Client: My target is a fungal SCP2 domain-containing protein, with this sequence: MSIAVEGFKSSALLTQIEEHLKTLTPAQRKEQVSKVKGVFQFNVKNEAGKVQTWTFDLKNGEGSINVGTINGVKPDITIELADQTFVDLADGKANGQKLFMSGKIKVKGAIMLATKLETVLKGAQAQTGFKAKL

The starting design is a 65-residue minibinder: SKEEMLAEERRIMEKYGRIAEEGFNRIAASGSEEGIERGAKFVAVMAFLMALRVFVLYIRWARSQ

Folding the sequences together gives this model.
Amino acid sequence: MSIAVEGFKSSALLTQIEEHLKTLTPAQRKEQVSKVKGVFQFNVKNEAGKVQTWTFDLKNGEGSINVGTINGVKPDITIELADQTFVDLADGKANGQKLFMSGKIKVKGAIMLATKLETVLKGAQAQTGFKAKL
Amino acid sequence: SKEEMLAEERRIMEKYGRIAEEGFNRIAASGSEEGIERGAKFVAVMAFLMALRVFVLYIRWARSQ
């Protein structure tokens, strides 16, 4: 099963993510779903002006990555960005804070999920700031 | 090396945690509903970027085995 889409540089990144998820046991996948409890939609625009959607369902079942939308499933958060920007962020070559503040990364979605992610991130910060990392 | 990968992972998590906390406080300083909403969106983006960076780091380490 391939989620790669011709003409999008981010296809390689998304394929790597899918391959990693396949290495997880069902219990590990359900743990990730229980922590996130969200459906994430990514609208990625390439240089030709074509927009491709990928949807990460981390709310139902054991989780999934899908090309396009999931019928009957409304995303909790939609993130919109350019194809090259997505790749650059993954490689650590772009400043996500600047991109968000300048509108290059757009976020749409339910405020409740965003608030939950804030709590998780703050908790992770506290954990890593003291020691045990993995 | 695994030790270098784990050290970089910690650095990334600490960096993004600090950025997210400081940014939320600044963006939501007014306490308005609009400011809090934008601050929450900022934190969500930073959390996503942290996970992305750590994930890519892990994959690159695994492929170098």

Where do the two meet?

Consultant: The binder's second helix lies along a largely nonpolar site that includes the target's F42, F86, L89, A90, F100, I105 and V107. Its far end reaches the target's Q16, I17 and H20, while the first helix touches the target's Q97, M101 and A124. Every structure and binding verdict here is computed, and none is measured.

Client: With the starting design as the parent, how does the candidate E21T+F24T+R53H fare?

Consultant: It comes out far behind in the prediction. In the parent, R53 on the second helix rests against the target's A90 and G92, while E21 and F24 on the first helix have no steady contact with the target. The candidate cannot be placed reliably, so there are no new contacts to compare. Histidine may lack the reach of arginine, or the threonines may weaken the binder's own fold, but the effects cannot be separated.

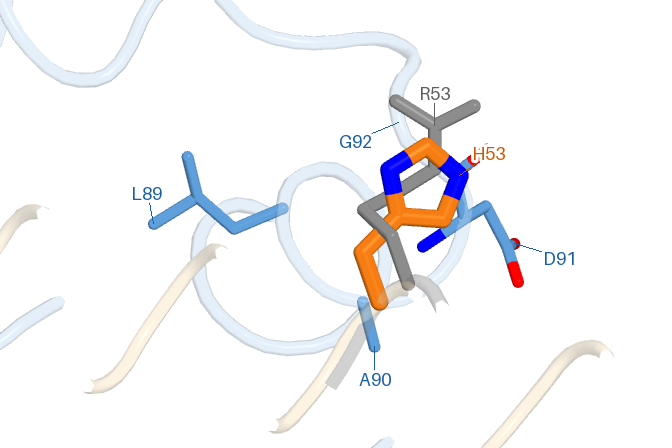
R53H is shown with the target's L89, A90, D91 and G92, with the old side chain gray, the new one orange and target residues blue. Dashes in these pictures mark polar contacts in a single prediction; only those that persist from model to model count as bonds in the text.

Client: What about R10E+R18K?

Consultant: Predicted affinity is about the same, and the parent stays. Both positions are on the first helix. R10 grazes the target's T128 and K131, and E10 still grazes K131. R18 brushes the target's Q125, whereas K18 has no lasting partner. Such faint contacts probably contribute little.

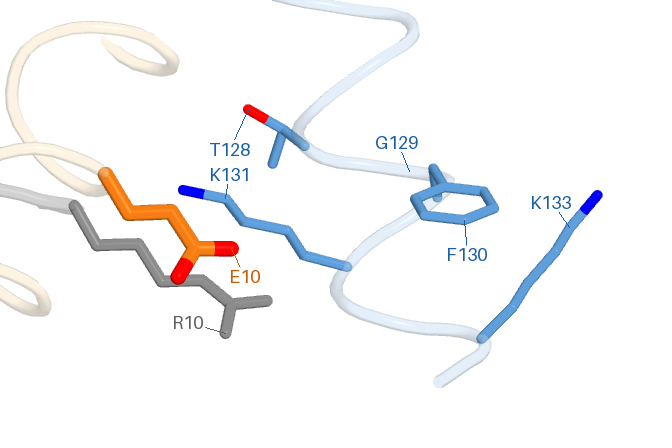
R10E appears beside the target's T128, F130, K131 and K133.

Client: And A7E?

Consultant: That candidate is level with the parent in the prediction and is not kept. Neither alanine nor glutamate at this first-helix position keeps hold of the target. Elsewhere the binder's Y58 loses contact with the target's H20, at no evident cost.

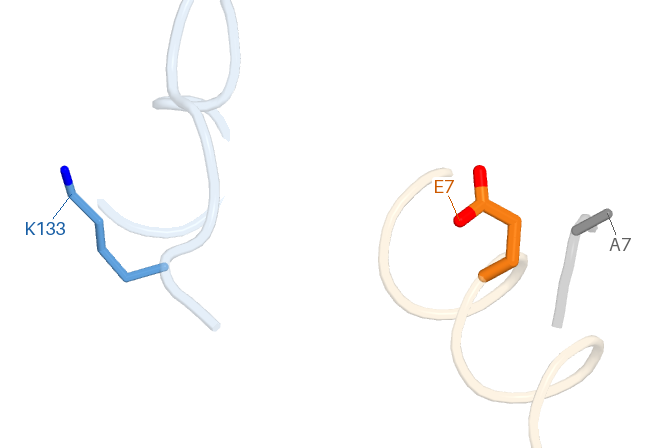
A7E is drawn with the target's K133.

Client: What does R10E do alone?

Consultant: It is expected to leave affinity essentially unchanged. The glutamate settles against the target's T128, where arginine only skims T128 and K131. A negative charge near a target lysine might look attractive, but no salt bridge appears, and the edit is not carried forward.

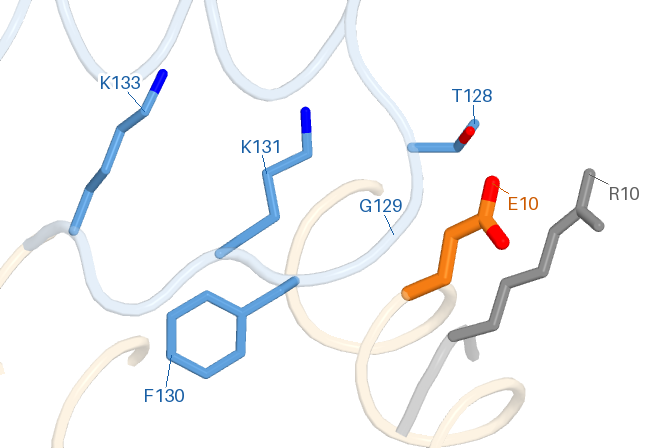
R10E is seen with the target's stretch from T128 to K131, and K133.

Client: How does K41Y do, on the second helix?

Consultant: It is predicted to destabilize the complex severely. K41 lies against the target's F100 and V107, and with tyrosine there the binder has no trustworthy placement. Since this is a lone edit, the loss belongs to position 41. Lysine's slim, flexible chain plausibly fits a space that a rigid aromatic ring cannot.

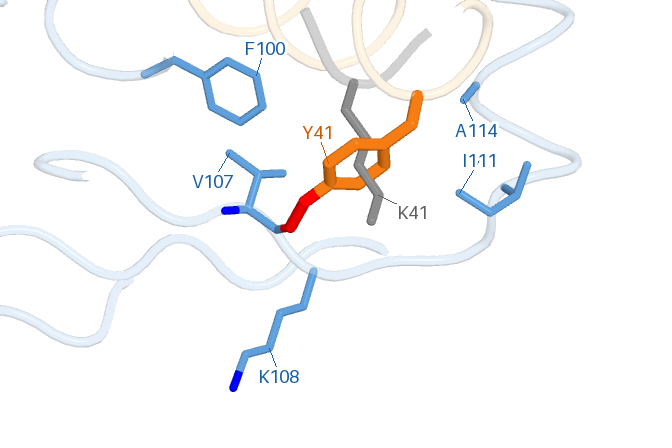
K41Y is shown among the target's F100, V107, K108, I111 and A114.

Client: What happens with M13R?

Consultant: This candidate is predicted to bind more tightly and becomes the parent. M13, on the first helix, touches the target's A124, yet R13 has no steady target contact, so the contacts do not explain the gain. One possibility is that a charged side chain suits this partly exposed position better than a greasy one.

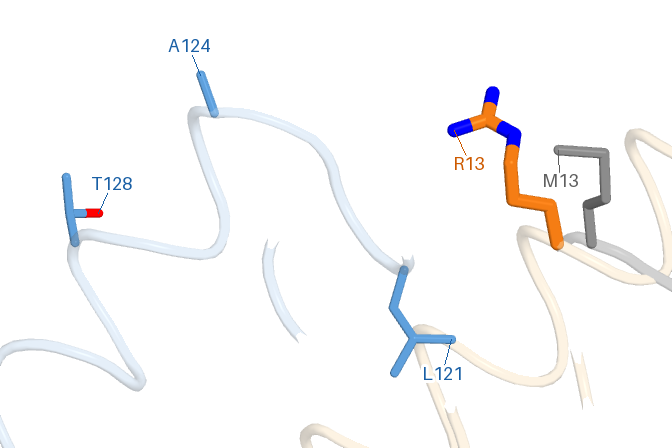
M13R is pictured with the target's L121, A124 and T128.

Client: On that parent, what of G17A+E37D+A47L?

Consultant: The prediction shows no real change, so none of these is kept. In the parent, G17 on the first helix brushes the target's L121. On the second helix, E37 meets the target's I111, and A47 meets its L117 and L121. None of the replacements holds a steady contact, and the binder's K41 loses its hydrogen bond to the backbone of the target's V107. Either these contacts are dispensable or something offsets their loss, such as alanine's greater helix propensity than glycine.

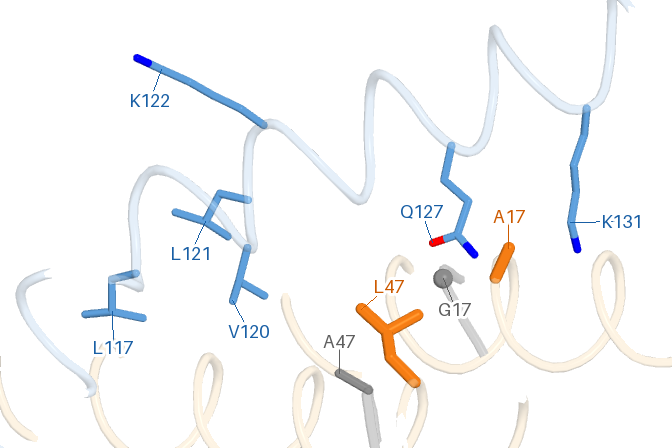
A47L and G17A are drawn with target residues including L117, V120, L121 and K122.

Client: How about A44P+F48Y?

Consultant: The pair is expected to reduce affinity sharply. Both sit mid-way along the second helix, A44 against the target's A114 and F48 among the target's F42, I79 and F86. No dependable pose emerges for the candidate. Proline tends to break helices, and tyrosine would bring a hydroxyl into a nonpolar pocket, so either could be responsible.

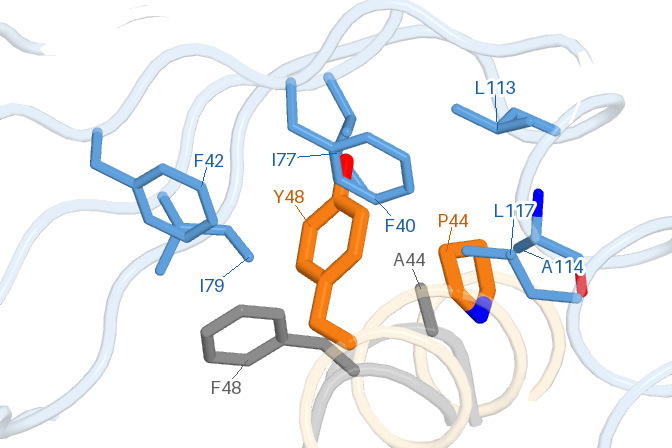
F48Y and A44P, laid onto the parent's pose, are shown with the target's F40, F42, I77, I79, A114 and L117.

Client: And I19W, on the first helix?

Consultant: It comes out even with the parent in the prediction and is set aside. I19 touches the target's Q97. W19 keeps that contact, reaches the target's N95 and adds a backbone hydrogen bond with Q97. However, the pose shifts: the binder's F48 trades the target's F86 for F40, R38 loses its hydrogen bond to the backbone of the target's M101, and I59 leaves the target's Q16. The gains and losses may simply cancel.

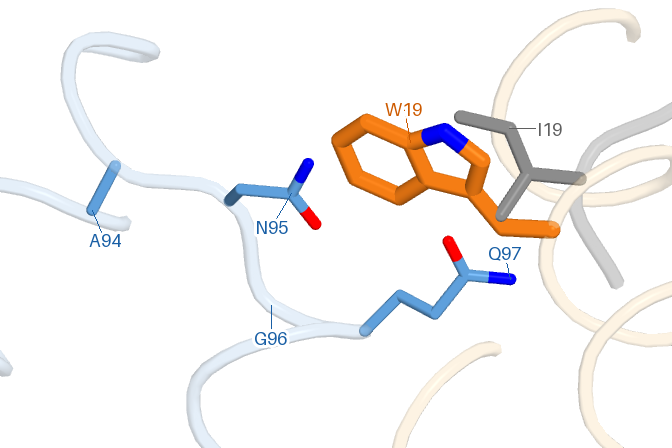
I19W appears with the target's A94, N95, G96 and Q97.

Client: What does E21Y do?

Consultant: Predicted binding holds steady, and the parent is unchanged. In this parent, E21 forms a salt bridge with the target's K122 and lies against its F130. Tyrosine keeps neither contact, while the binder's E14 picks up the target's T128. Exposed salt bridges are often worth little because water competes for both charges, which may apply here.

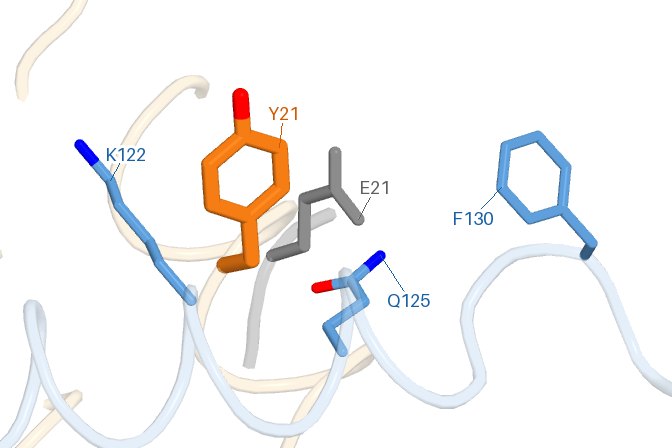
E21Y is shown with the target's K122, Q125 and F130.

Client: What is the verdict on A44V+L49Q?

Consultant: It is predicted to stabilize the complex greatly, and both edits join M13R in the new parent. Where A44 touches the target's A114, valine reaches its I77, V107 and L117. L49 rests on the target's L89 and G96. Glutamine stays against L89 and also hydrogen bonds to the target's backbone at L89, A94 and G96.

The pose shifts as well. The binder's V45 gains the target's G96, and F48 gains the target's L81 and L89. Meanwhile the binder's M46 and I59 part from the target's G96 and Q16, respectively, and R38 loses its bond to the backbone of the target's M101. Valine probably fills nonpolar space while glutamine's amide satisfies backbone groups that leucine cannot, but neither edit can be credited alone.

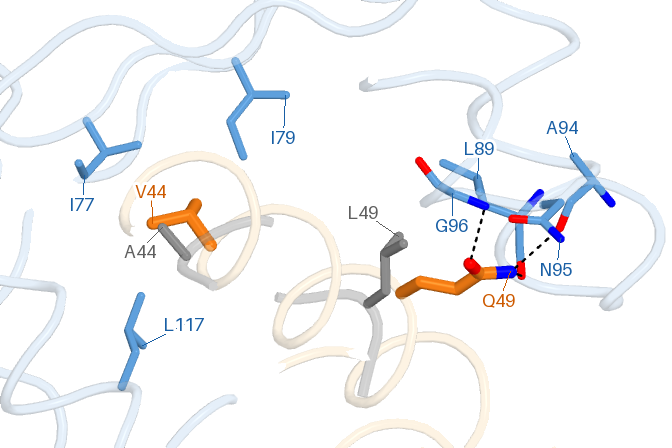
L49Q and A44V are drawn with the target's I77, I79, L89, A94, N95, G96 and L117.

Client: Further along that helix, how does V54A+F55H compare?

Consultant: It comes out behind in the prediction. Position 54 has no steady target contact with either residue. F55 lies across the target's L13, Q16, I17 and H20, whereas histidine retains I17 and H20 and hydrogen bonds to H20. The binder's V43 and I59 also gain the target's E118 and Q16, respectively. A polar ring may suit this partly greasy patch poorly, or V54A may remove support within the binder.

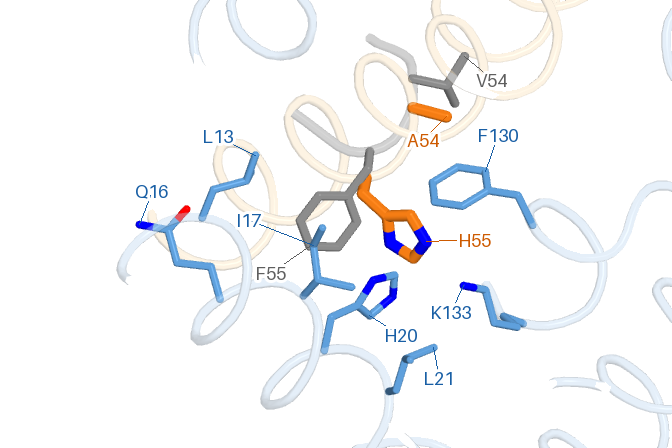
F55H and V54A appear with target residues including L13, Q16, I17 and H20.

Client: And I19Y+F42V?

Consultant: That candidate is predicted to bind more weakly. I19 only skims the target's Q97, and tyrosine skims N95 and Q97. The binder's F42 covers the target's Q97, F100 and M101, and valine no longer reaches M101. Elsewhere the binder's V43 and V44 gain the target's A114 and M46 regains the target's G96, but F48 loses the target's L81. Since position 19 tolerates tryptophan, the smaller side chain at 42 is the likelier cause, though it is not isolated.

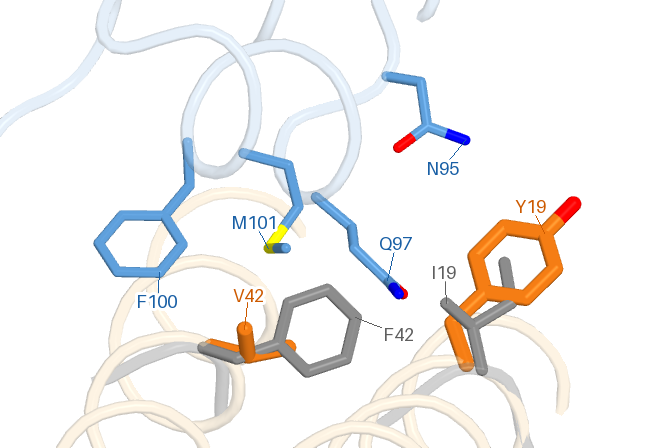
F42V and I19Y are pictured with the target's N95, Q97, F100 and M101.

Client: What about K41R+F48H+A51S?

Consultant: It falls far behind in the prediction, with the binder in a different pose. In the parent, K41 lies on the target's F100 and V107 and bonds to V107's backbone, while F48 nestles among the target's F42, I79, L81, F86 and L89. In the candidate, R41 meets the target's F130, and H48 moves to the target's F100, V107 and L134. Position 51, previously without a steady partner, touches the target's A110 and bonds to the backbone of its I111. A polar histidine is plausibly unwelcome in the original pocket, although the other edits may share the blame.

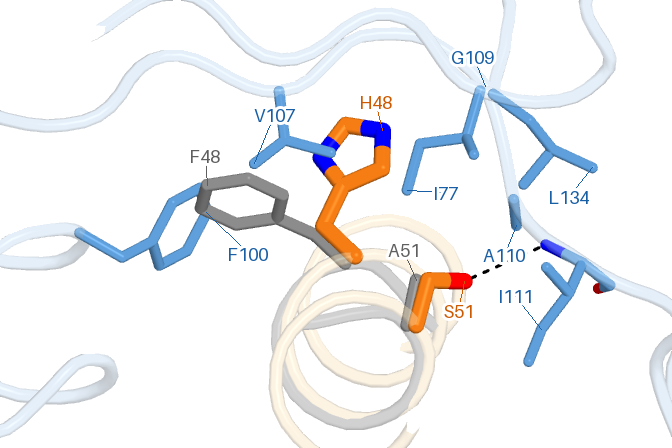
F48H and A51S, with the parent laid onto the candidate's pose, are shown with the target's F100, V107, A110, I111 and L134.

Client: How does I27V+E37D+A51I fare?

Consultant: These edits are expected to reduce affinity, so the parent stands. Shortening I27 on the first helix leaves only a glancing touch on the target's M101. D37 sits more firmly on the target's I111 than E37 does, and position 51 has no steady target contact before or after. Looser cover of the target's M101 or crowding by the bulkier I51 could explain it.

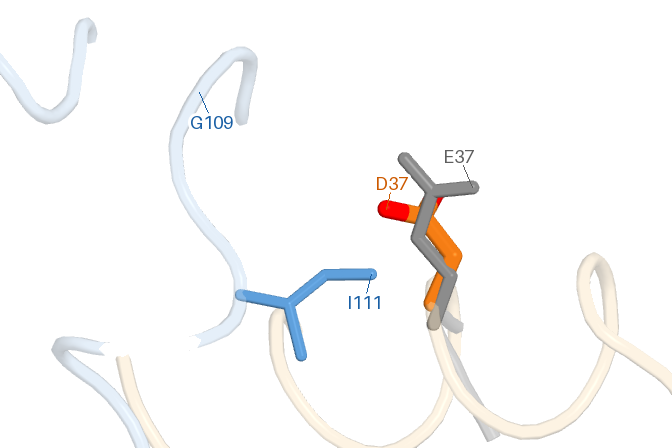
E37D is seen beside the target's G109 and I111.

Client: What happens with F48L+F55A+Y58K?

Consultant: The set is expected to enhance affinity, and all three edits pass into the parent. L48 keeps the target's F42 and I79 but gives up its L81, F86 and L89. A55 merely brushes the target's I17, vacating most of the patch that F55 covers, and the binder's I59 now lies against the target's Q16, I17 and H20. Position 58 switches from the target's H20 to its A132. Removing bulky rings may let this end of the helix seat more comfortably while position 48 stays nonpolar, but each edit's share is unknown.

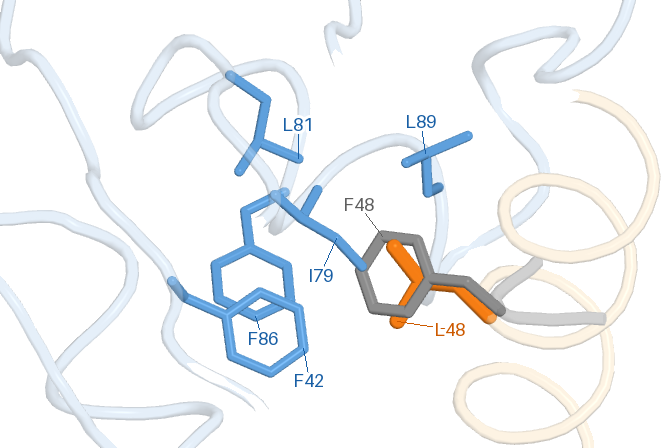
F48L is drawn with the target's F42, I79, L81, F86 and L89.

Client: And K58H on that parent?

Consultant: It makes no appreciable difference to predicted affinity, so lysine stays. Histidine contacts the target's H20, as tyrosine does, in place of A132. Position 58 seems able to use either partner.

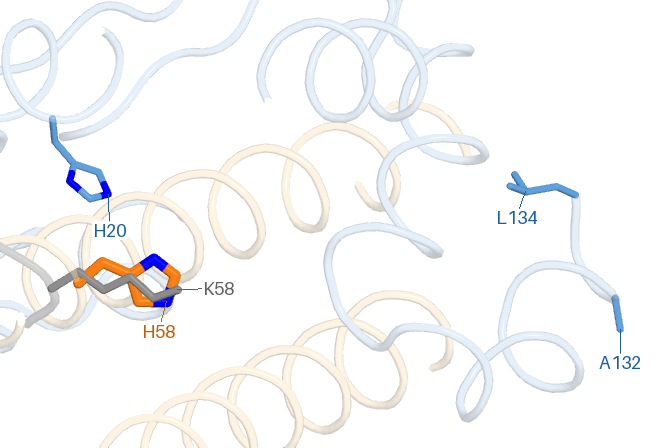
K58H appears with the target's H20, A132 and L134.

Client: What about R13K?

Consultant: The candidate ties with the parent in the prediction, and arginine is retained. R13 grazes the target's K131 and lysine grazes its A124, while the binder's V43 loses the target's L117. That fits a peripheral position where either long, positively charged side chain will do.

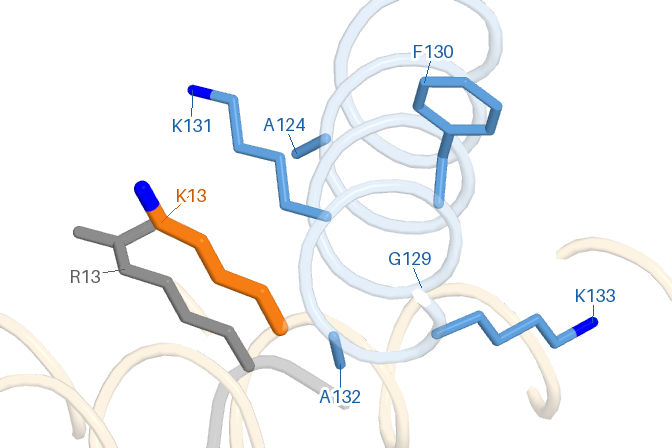
R13K is shown with the target's A124 and its stretch from G129 to K133.

Client: Which design is best overall?

Consultant: The one carrying M13R+A44V+F48L+L49Q+F55A+Y58K. It comes out far ahead of the start in the prediction, and its interface is modelled with confidence. Its sequence is: SKEEMLAEERRIREKYGRIAEEGFNRIAASGSEEGIERGAKFVVVMALQMALRVAVLKIRWARSQ

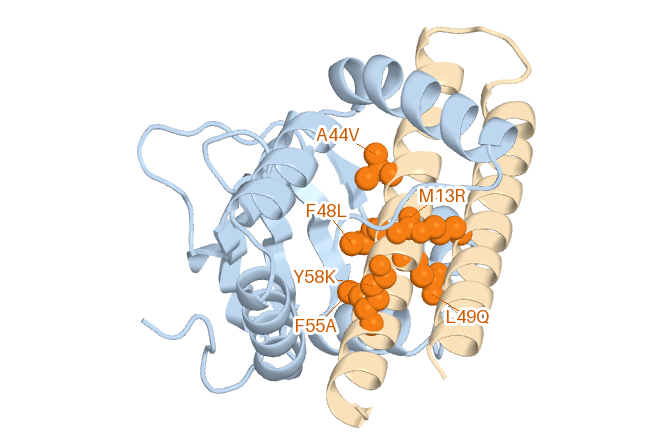
The whole final complex is shown with the target pale blue, the binder pale orange and side chains that differ from the start as orange spheres.

Client: So what does this target want from a binder?

Consultant: The predictions favor a helix with a mostly nonpolar face and a well-placed polar side chain within it. The binder's V44 fits among the target's I77, I79, V107, L113 and L117, its L48 meets the target's F42 and I79, and its L52 meets the target's F86 and A90. Between them, Q49 offers an amide to the target's backbone at L89, A94 and G96.

Around the target's F100 and M101, they favor a slender lysine at binder position 41, an aromatic ring at 42 and isoleucine at 27. At the other end, the favored arrangement has a small residue at 55, the binder's I59 on the target's Q16, I17 and H20, and its R60 paired with the target's D91. Binder position 13 does well with arginine or lysine, while 7, 10, 18 and 58 tolerate the changes tried.

The predictions argue most directly against tyrosine at 41. With less certainty, because these edits come in combinations, they disfavor proline at 44, polar rings at 48 or 55, histidine at 53, and smaller side chains at 27 or 42.